# Side-chain swaps in a minibinder against phosphoenolpyruvate–glycerone phosphotransferase

A surface that mixes greasy and charged side chains asks two things of a binder: cover the nonpolar atoms, and supply partners for the polar groups that lose water in the process. This site on phosphoenolpyruvate–glycerone phosphotransferase, from the Terrabacteria group, posed that problem, with methionine, valine and isoleucine lying among glutamates and hydroxyl groups. Every complex described here was modelled, and every binding outcome is a prediction from those models, not a measurement.

Target sequence: MTVSLVIVSHSERLAHGVAELAGQMAQGEVTIAVAGGSADGSLGTSIDKVMDALQQANSPDGTLVLLDLGSAVMTTEMAIEALAPEQAERIKISSAPLVEGAVIAAVEASTGSNLDEVAQAAEGAVMVPKVRDKESE

Starting binder sequence: GEQEQIRQQKAIMKKAREFRDILDNEELSKAEKQEIYLELKELLRQVRDIARAADPNSERLQALIREARILIYQLVIQLQLQ

In silico complex, binder last:
């Protein structure tokens, strides 16, 4: 059993693309569910899609939610409020950058880390520069 | 016991240094990187188990956890670019 991930995005295609990258190194050990786009698949968010993803990703070890934009926070919070309290208390919403955070979270979860450890690892992604200093090569 | 945990910590530190040296100084095939990635995941799991059993707040064990994570994430980046 491992911490699960939910990817919430205003774009259905983006949510699936992030899940693909994050899942590459998790070796099927981590459940990653997606909630992308409005109900009809257009740009936006859907409380029902987030609820479905959270139920699909329900784990006794907890769930970390990663978001593309901060405007998805309210939709995610409303979906969590609709869940049973014991599940809701095992869900954390991450402030990490979406792509790097999801990849790092999936890898960390695949090692058996608990929810706080996975959340901490994902948030650490802000400290990893995409562009290295040329001197450090 | 405590003596066994100290031996385990020393073995893990040695292994982490060996992986760092390999990753810093050698050109590795994709298959070699994948094998080291799996070994680093197991090493991280072992360090966390020791910390939970002995001293979750040990700065030495937490530093080792952070080092293992850094090496894993460097490998993840390299493997995803192939």
């Amino acid at each position: 059993m491992t911490v699960s991930l939910v990817i919430v995005s205003h774009s259905e295609r983006l949510a699936h693309g992030v899940a693909e990258l994050a899942g590459q190194m998790a070796q099927g050990e981590v459940t990653i569910a997606v909630a992308g786009g409005s109900a009809d698949g257009s740009l936006g968010t859907s409380i029902d899609k987030v609820m479905d993803a959270l139920q699909q990703a329900n784990s006794p070890d907890g769930t970390l939610v990663l978001l593309d934009l901060g405007s998805a926070v309210m939709t995610t919070e409303m979906a969590i409020e609709a869940l049973a309290p014991e599940q809701a208390e095992r869900i954390k919403i991450s402030s990490a950058p979406l792509v790097e955070g999801a990849v790092i979270a999936a890898v960390e979860a695949s090692t058996g880390s608990n929810l706080d450890e996975v959340a901490q690892a994902a948030e650490g992604a802000v400290m990893v520069p995409k562009v290295r200093d040329k001197e450090s090569e | 016991g405590e003596q066994e945990q100290i031996r385990q910590q020393k073995a893990i530190m040695k292994k982490a240094r060996e992986f760092r040296d390999i990753l810093d100084n050698e050109e590795l095939s994709k298959a070699e990187k994948q094998e080291i990635y799996l070994e680093l995941k197991e090493l991280l799991r072992q360090v966390r188990d020791i910390a939970r059993a002995a001293d979750p707040n040990s700065e030495r064990l937490q530093a080792l956890i952070r080092e293992a994570r850094i090496l894993i994430y460097q490998l993840v980046i390299q493997l995803q670019l192939q």

The binder was an 82-residue helical protein. Its second helix set Tyr37 against target Met25 and Val107, and directed Lys41, Arg48 and Arg52 toward the target's glutamates. Its third helix laid Tyr73, Val76 and Leu79 over target Met25, Ile104 and Val107. Each variant was compared with the baseline, the best design at that point. All swaps were in the binder.

## Tyr37Met, Arg48Asn and Arg69Tyr

Together, Tyr37Met, Arg48Asn and Arg69Tyr were expected to leave affinity about the same. Met37 still touched target Met25, but lacked the tyrosine's hydrogen bond to that residue's backbone and its contact with Val107. Asn48 hydrogen-bonded to target Glu108 and Ser113, where arginine had formed salt bridges with Glu108 and Glu117. Tyr69 gave up the arginine's pairing with Glu108.

The binder also shifted, bringing its Asp24 into a salt bridge with target Arg132 and its Lys41 into a hydrogen bond with the Met25 backbone. These may have offset the losses. The starting design remained the baseline.

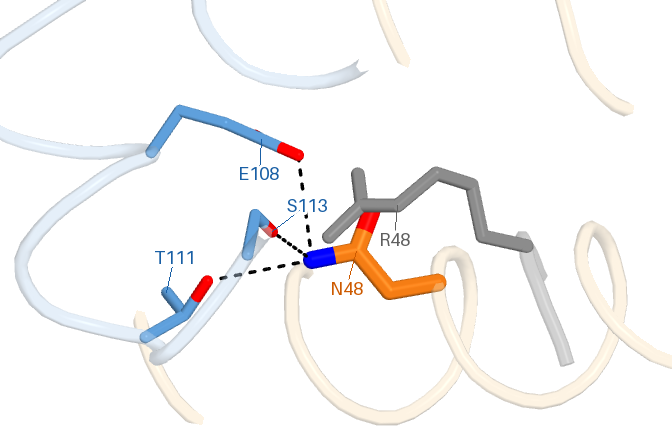
Arg48Asn near target Glu108, Thr111 and Ser113, with the old binder laid onto the new pose, the old side chain gray, the new one orange and target residues blue. In every panel, a dashed line is a polar contact in that particular model; the description keeps to bonds found in a majority of the models.

## Leu38Thr

Leu38Thr made no appreciable difference to predicted affinity and was not kept. The leucine, in the second helix, had only grazed target Gln27, and the smaller, polar threonine made no lasting contact. Elsewhere, binder Tyr73 traded its hydrogen bond to target Glu108 for contact with Val128.

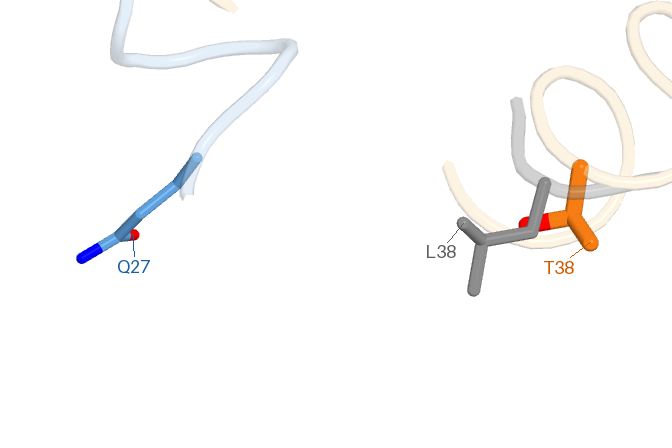
Leu38Thr beside target Gln27.

## Leu38Ile

With Leu38Ile, affinity was again expected to hold steady, and the baseline stood. Isoleucine restored a hydrocarbon side chain but did not engage the target, while binder Val76 lost touch with target Val107. Since polar and nonpolar replacements fared alike, position 38 probably contributed little.

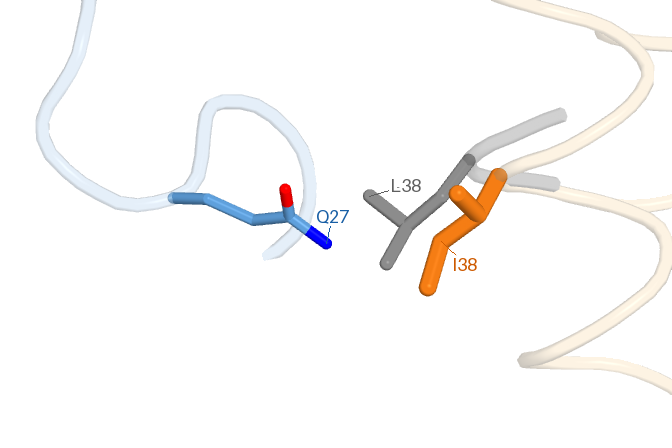
Leu38Ile beside target Gln27.

## Asp21Tyr, Leu44Met and Gln74Leu

The combination of Asp21Tyr, Leu44Met and Gln74Leu was expected to enhance affinity greatly, and it became the baseline. Position 21, in the first helix, stayed clear of the target as either residue. Met44 reached target Val107 and Glu108, whereas leucine had rested on Thr111. In the third helix, Leu74 settled against target Val128, giving that nonpolar loop residue a partner the glutamine had not provided.

The pose moved as well. Binder Gln34 gained a hydrogen bond to target Gln27, and binder Asp24 paired with target Arg132, although binder Arg20 came near that same positive charge. Binder Arg48 lost its salt bridges. Covering Val128 was a plausible benefit, but this variant could not apportion credit among the swaps.

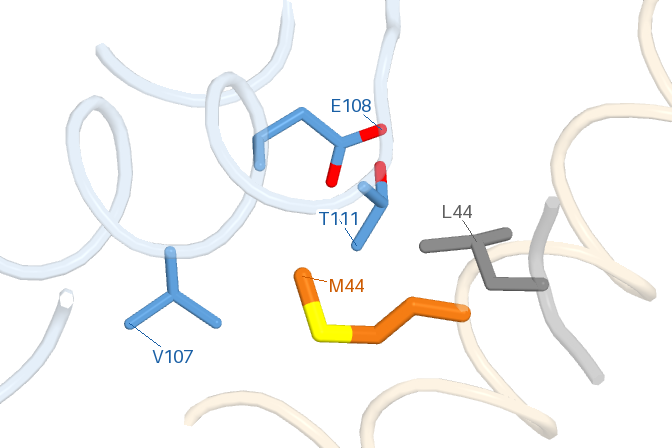
Leu44Met with target Val107, Glu108 and Thr111.

## Gln80Asn

Predicted affinity was essentially unchanged by Gln80Asn, so glutamine stayed. Near the end of the third helix, both amides lay against target Met25. Binder Leu81 picked up contact with Met25, and Tyr73 lost contact with target Ala121. The position apparently tolerated a shorter side chain of the same chemistry.

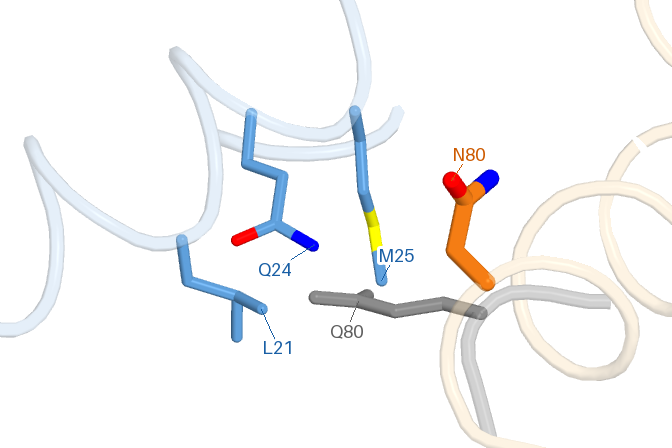
Gln80Asn with target Leu21, Gln24 and Met25.

## Arg45Lys

Arg45Lys was expected neither to enhance nor to reduce affinity, and was set aside. Either side chain leaned on target Thr111 from the second helix. Both offer a hydrocarbon stem and a positive tip, which probably made them interchangeable here.

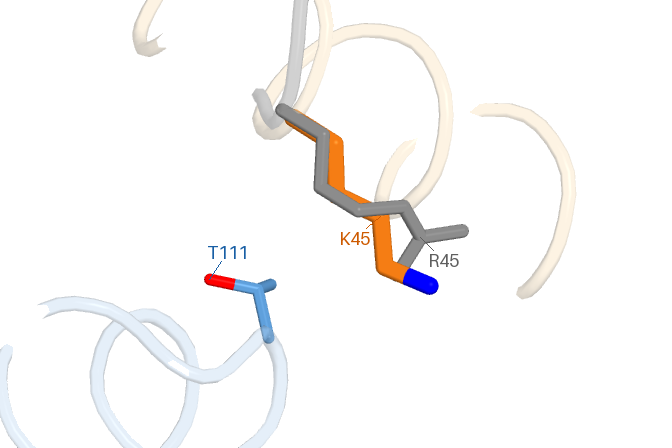
Arg45Lys against target Thr111.

## Gln80Ile

Gln80Ile was expected to reduce affinity sharply and was rejected. Isoleucine actually touched more of the target, adding Leu21 and Val103 to Met25, and binder Arg48 and Arg69 formed salt bridges with target Glu108. However, binder Gln34 and Tyr37 lost their contacts with target Gln27, and binder Met44 left Val107. One reading is that fitting a branched hydrocarbon here disturbed the seating of the second helix, outweighing the local gain.

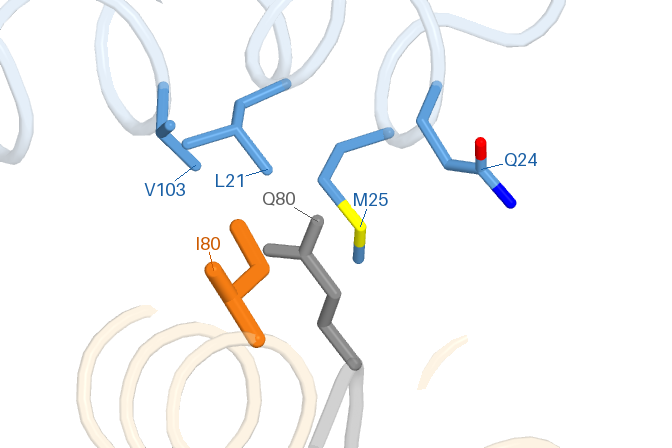
Gln80Ile among target Leu21, Gln24, Met25 and Val103.

## Arg69Pro

For Arg69Pro, the prediction was little change in affinity, and the baseline was retained. In this pose the arginine only brushed target Gln120, so proline removed little, though it is usually an awkward residue in a helix. Other changes may have cancelled out: binder Arg48 paired with target Glu108 and Arg45 bonded to the Thr111 backbone, while binder Asp24 lost target Arg132 and Lys41 lost Ser110.

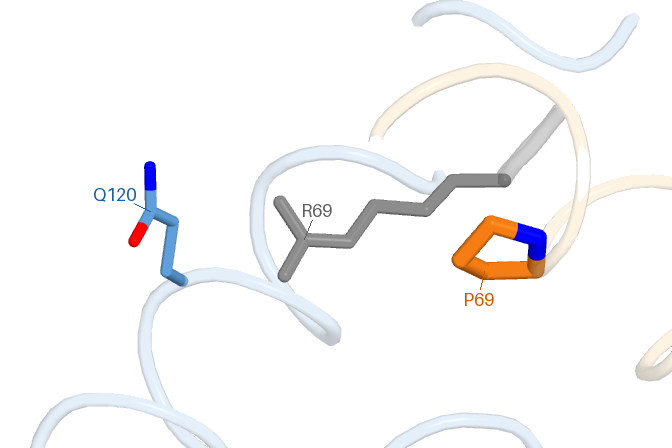
Arg69Pro near target Gln120.

## Arg52Phe, Arg69Gln and Gln80Met

A large reduction in affinity was expected from Arg52Phe, Arg69Gln and Gln80Met, which were discarded. The complex could not be modelled reliably, leaving no new contacts to interpret. Phenylalanine could not have sustained Arg52's salt bridge with target Glu117, and methionine replaced the amide beside target Met25. Either might have mattered more than losing the peripheral Arg69, but none was isolated.

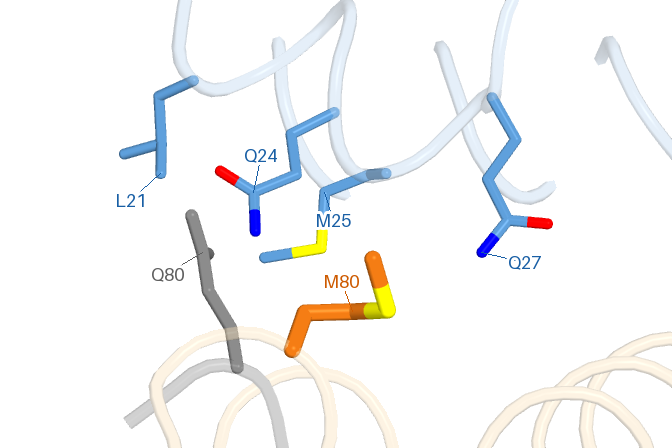
Gln80Met with target Leu21, Gln24, Met25 and Gln27.

## Arg45Lys, Arg48Lys and Gln80Asn

Combining Arg45Lys, Arg48Lys and Gln80Asn was expected to reduce affinity, so the baseline held. Lys45 and Asn80 kept their predecessors' contacts. Lys48 still hydrogen-bonded to target Thr111 and Ser113 and touched Glu117, but no longer lay against Ser113.

The swaps at 45 and 80 had each been neutral alone, which cast suspicion on Lys48 or on the combination. The small contact change explained little, and the earlier variant containing Asn48 had shown no net penalty.

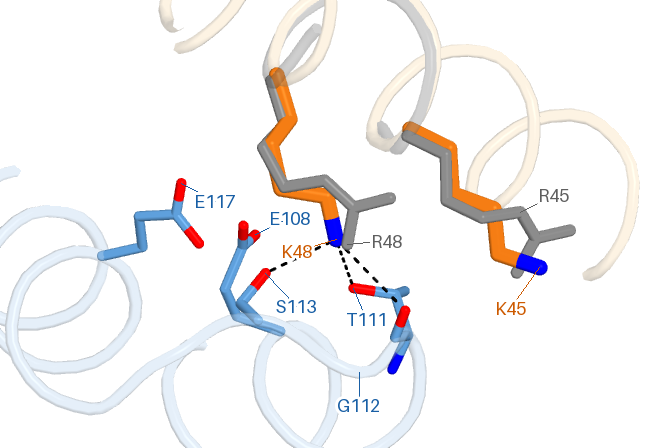
Arg48Lys and Arg45Lys near target Glu108, Thr111, Gly112, Ser113 and Glu117.

## Gln5Leu

Gln5Leu was expected to enhance affinity and was carried into the baseline. Neither residue at this first-helix position contacted the target, so the effect was presumably indirect. Binder Arg45 gained a hydrogen bond to the target Thr111 backbone, Ile77 met target Val103, and the backbone of Gln80 bonded to target Gln24, while Tyr73 left target Ala121. Leucine favors helices and might have steadied the binder, but the contacts did not establish a cause.

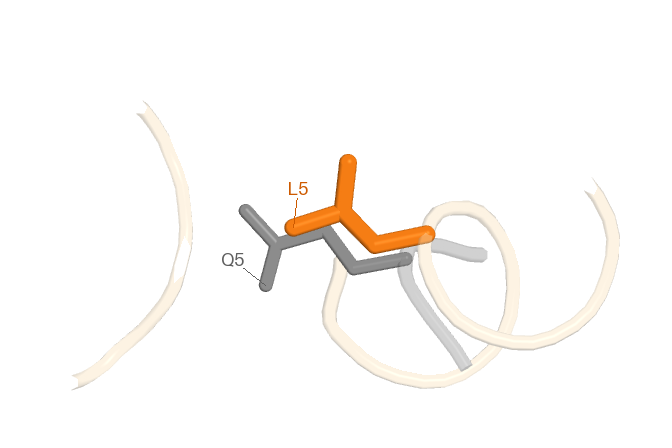
Gln5Leu, with no target residue close enough to be drawn.

## Gln34Lys, Arg48His and Leu81Gln

Affinity was expected to fall steeply with Gln34Lys, Arg48His and Leu81Gln, and the swaps were dropped. No trustworthy binding arrangement emerged. In the baseline, Gln34 had bonded to target Gln27, Arg48 to Thr111 and Ser113, and Leu81 had covered part of Met25. Adding a charge, shortening a long donor and making a greasy contact polar put widely separated parts of the interface at risk together, so the blame could not be assigned.

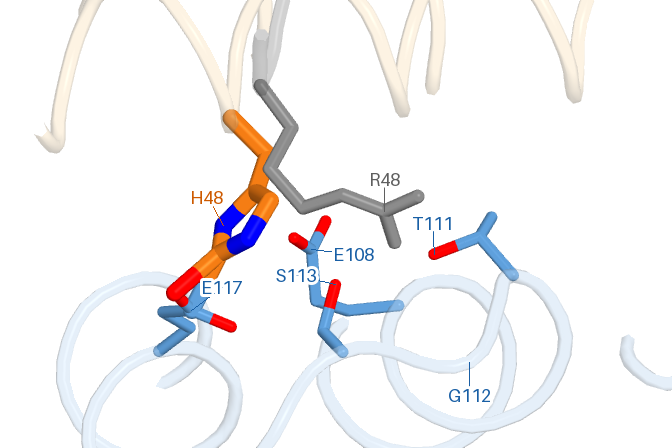
Arg48His with target Glu108, Thr111, Gly112, Ser113 and Glu117.

## Glu27Asp

Glu27Asp left predicted affinity much as it was and was not adopted. It shortened an acidic side chain in a binder loop while preserving the charge, and neither version engaged the target.

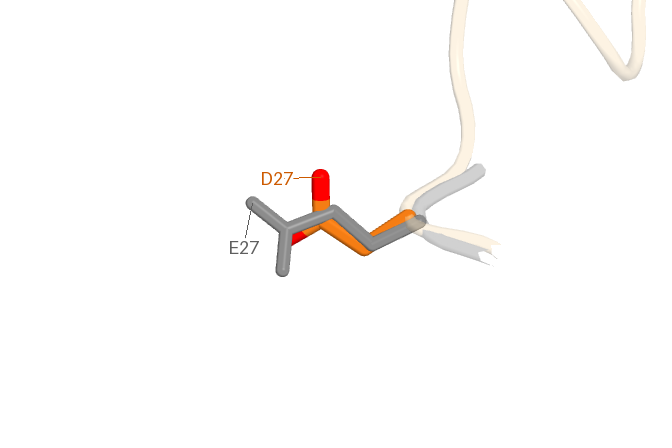
Glu27Asp, with no target residue within drawing range.

## Met44Leu

Met44Leu, which restored the original residue, was expected to enhance affinity and joined the baseline. Methionine had touched target Val107, Glu108 and Thr111, whereas leucine touched only Thr111. The contacts alone did not explain the gain, though leucine's compact, less flexible side chain may have been cheaper to hold in place. The result suggested that the earlier triple swap had improved through Tyr21, Leu74 or both, although the background now differed.

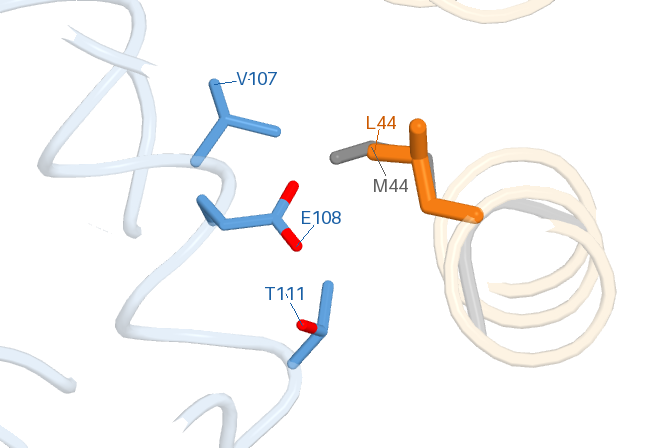
Met44Leu with target Val107, Glu108 and Thr111.

## Gln34Ser, Leu74Phe and Gln80Gly

Taken together, Gln34Ser, Leu74Phe and Gln80Gly were expected to reduce affinity, and none was kept. Phe74 extended beyond target Val128 to Pro129 and Arg132. Ser34, however, lost the bond to target Gln27. Gly80 retained its backbone bond to target Gln24 but had no side chain to bond with that residue or cover Met25. Binder Lys41, Leu44 and Arg45 also lost contacts with target Thr111. The larger ring's reach apparently did not compensate, though its own effect remained unknown.

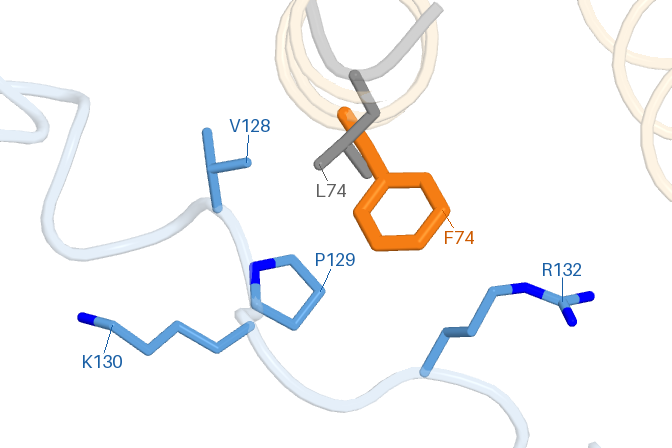
Leu74Phe along target Val128, Pro129, Lys130 and Arg132.

## Gln34Leu, Arg45Leu and Tyr73Lys

The variant carrying Gln34Leu, Arg45Leu and Tyr73Lys was expected to reduce affinity severely and was rejected. Leu34 could not hydrogen-bond to target Gln27 and scarcely reached it. Leu45 still met target Thr111 but could not bond to its backbone. Lys73 formed a salt bridge with target Glu108 and stayed near Ile104, yet lost the tyrosine's contact with Val107. Binder Lys41 and Arg48 also lost hydrogen bonds, to target Ser110 and Thr111 respectively. The new charge pair seemed insufficient to repay these combined losses.

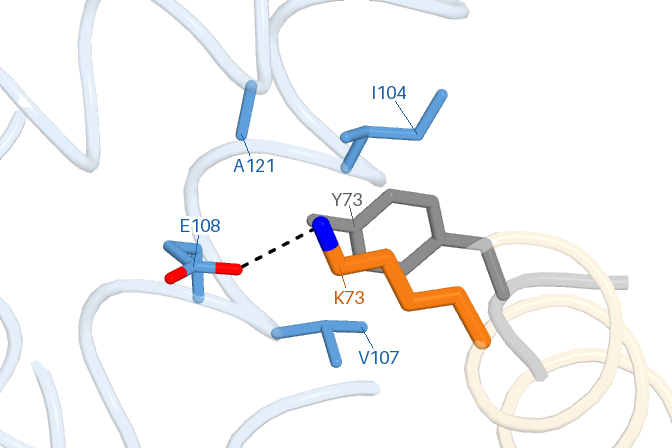
Tyr73Lys with target Ile104, Val107, Glu108 and Ala121.

## Gln80Leu

Gln80Leu was expected to reduce affinity, leaving the baseline in place. Leucine kept contact with target Met25, but the hydrogen bonds between position 80 and target Gln24 disappeared. Binder Tyr73, Ile77 and Leu81 lost contact with target Val107, Met25 and Leu21, respectively. Alongside the isoleucine and asparagine results, this suggested that an amide here let the surrounding interface seat better than a branched hydrocarbon did.

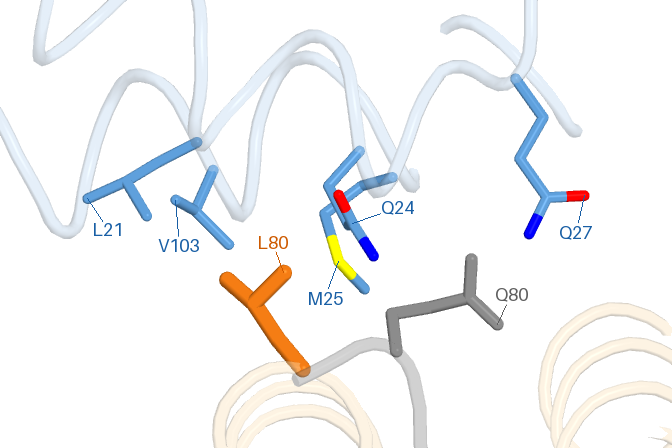
Gln80Leu among target Leu21, Gln24, Met25, Gln27 and Val103.

## The resulting design and what the site asks for

The best design was the baseline reached with Met44Leu. It differed from the start by Gln5Leu, Asp21Tyr and Gln74Leu, had a confidently modelled interface, and was expected to bind far more strongly.

Final binder sequence: GEQELIRQQKAIMKKAREFRYILDNEELSKAEKQEIYLELKELLRQVRDIARAADPNSERLQALIREARILIYLLVIQLQLQ

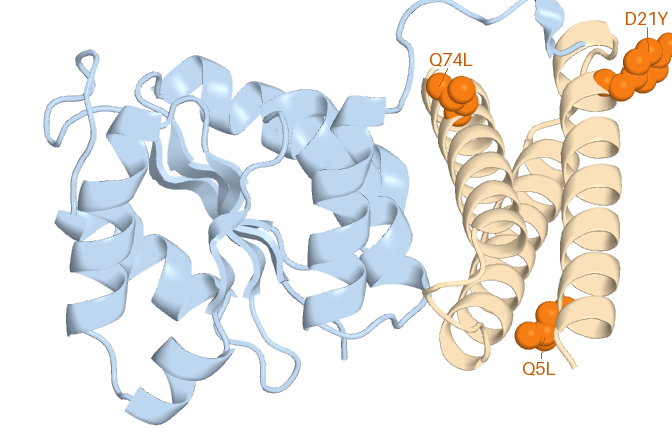
The whole final complex, with the target pale blue, the binder pale orange and side chains that differ from the start shown as orange spheres.

The predictions favored a largely nonpolar third-helix face: Ile70 and Leu74 at target Val128, Tyr73 over Ile104 and Val107 with a hydrogen bond to Glu108, Val76 at Val107, and Ile77 and Leu81 around Met25. Position 80 did best as an amide. Away from the interface, leucine was preferred to glutamine at position 5.

On the second helix, the favored design placed Gln34 at target Gln27 and Tyr37 at the Met25 backbone. Long, positive side chains at 41, 45, 48 and 52 served target Glu29, Ser110, Thr111, Ser113 and Glu117, with leucine preferred to methionine at 44. Support for most of these assignments came from modelled contacts and grouped swaps, so their individual importance remained uncertain. Positions 27, 38 and 69 tolerated the single swaps tried.

The predictions argued against isoleucine or leucine at 80 and against removing hydrogen-bonding side chains at 34, 45 and 73 together. They also warned against judging a swap by its own added contacts, which repeatedly came with losses elsewhere in the interface.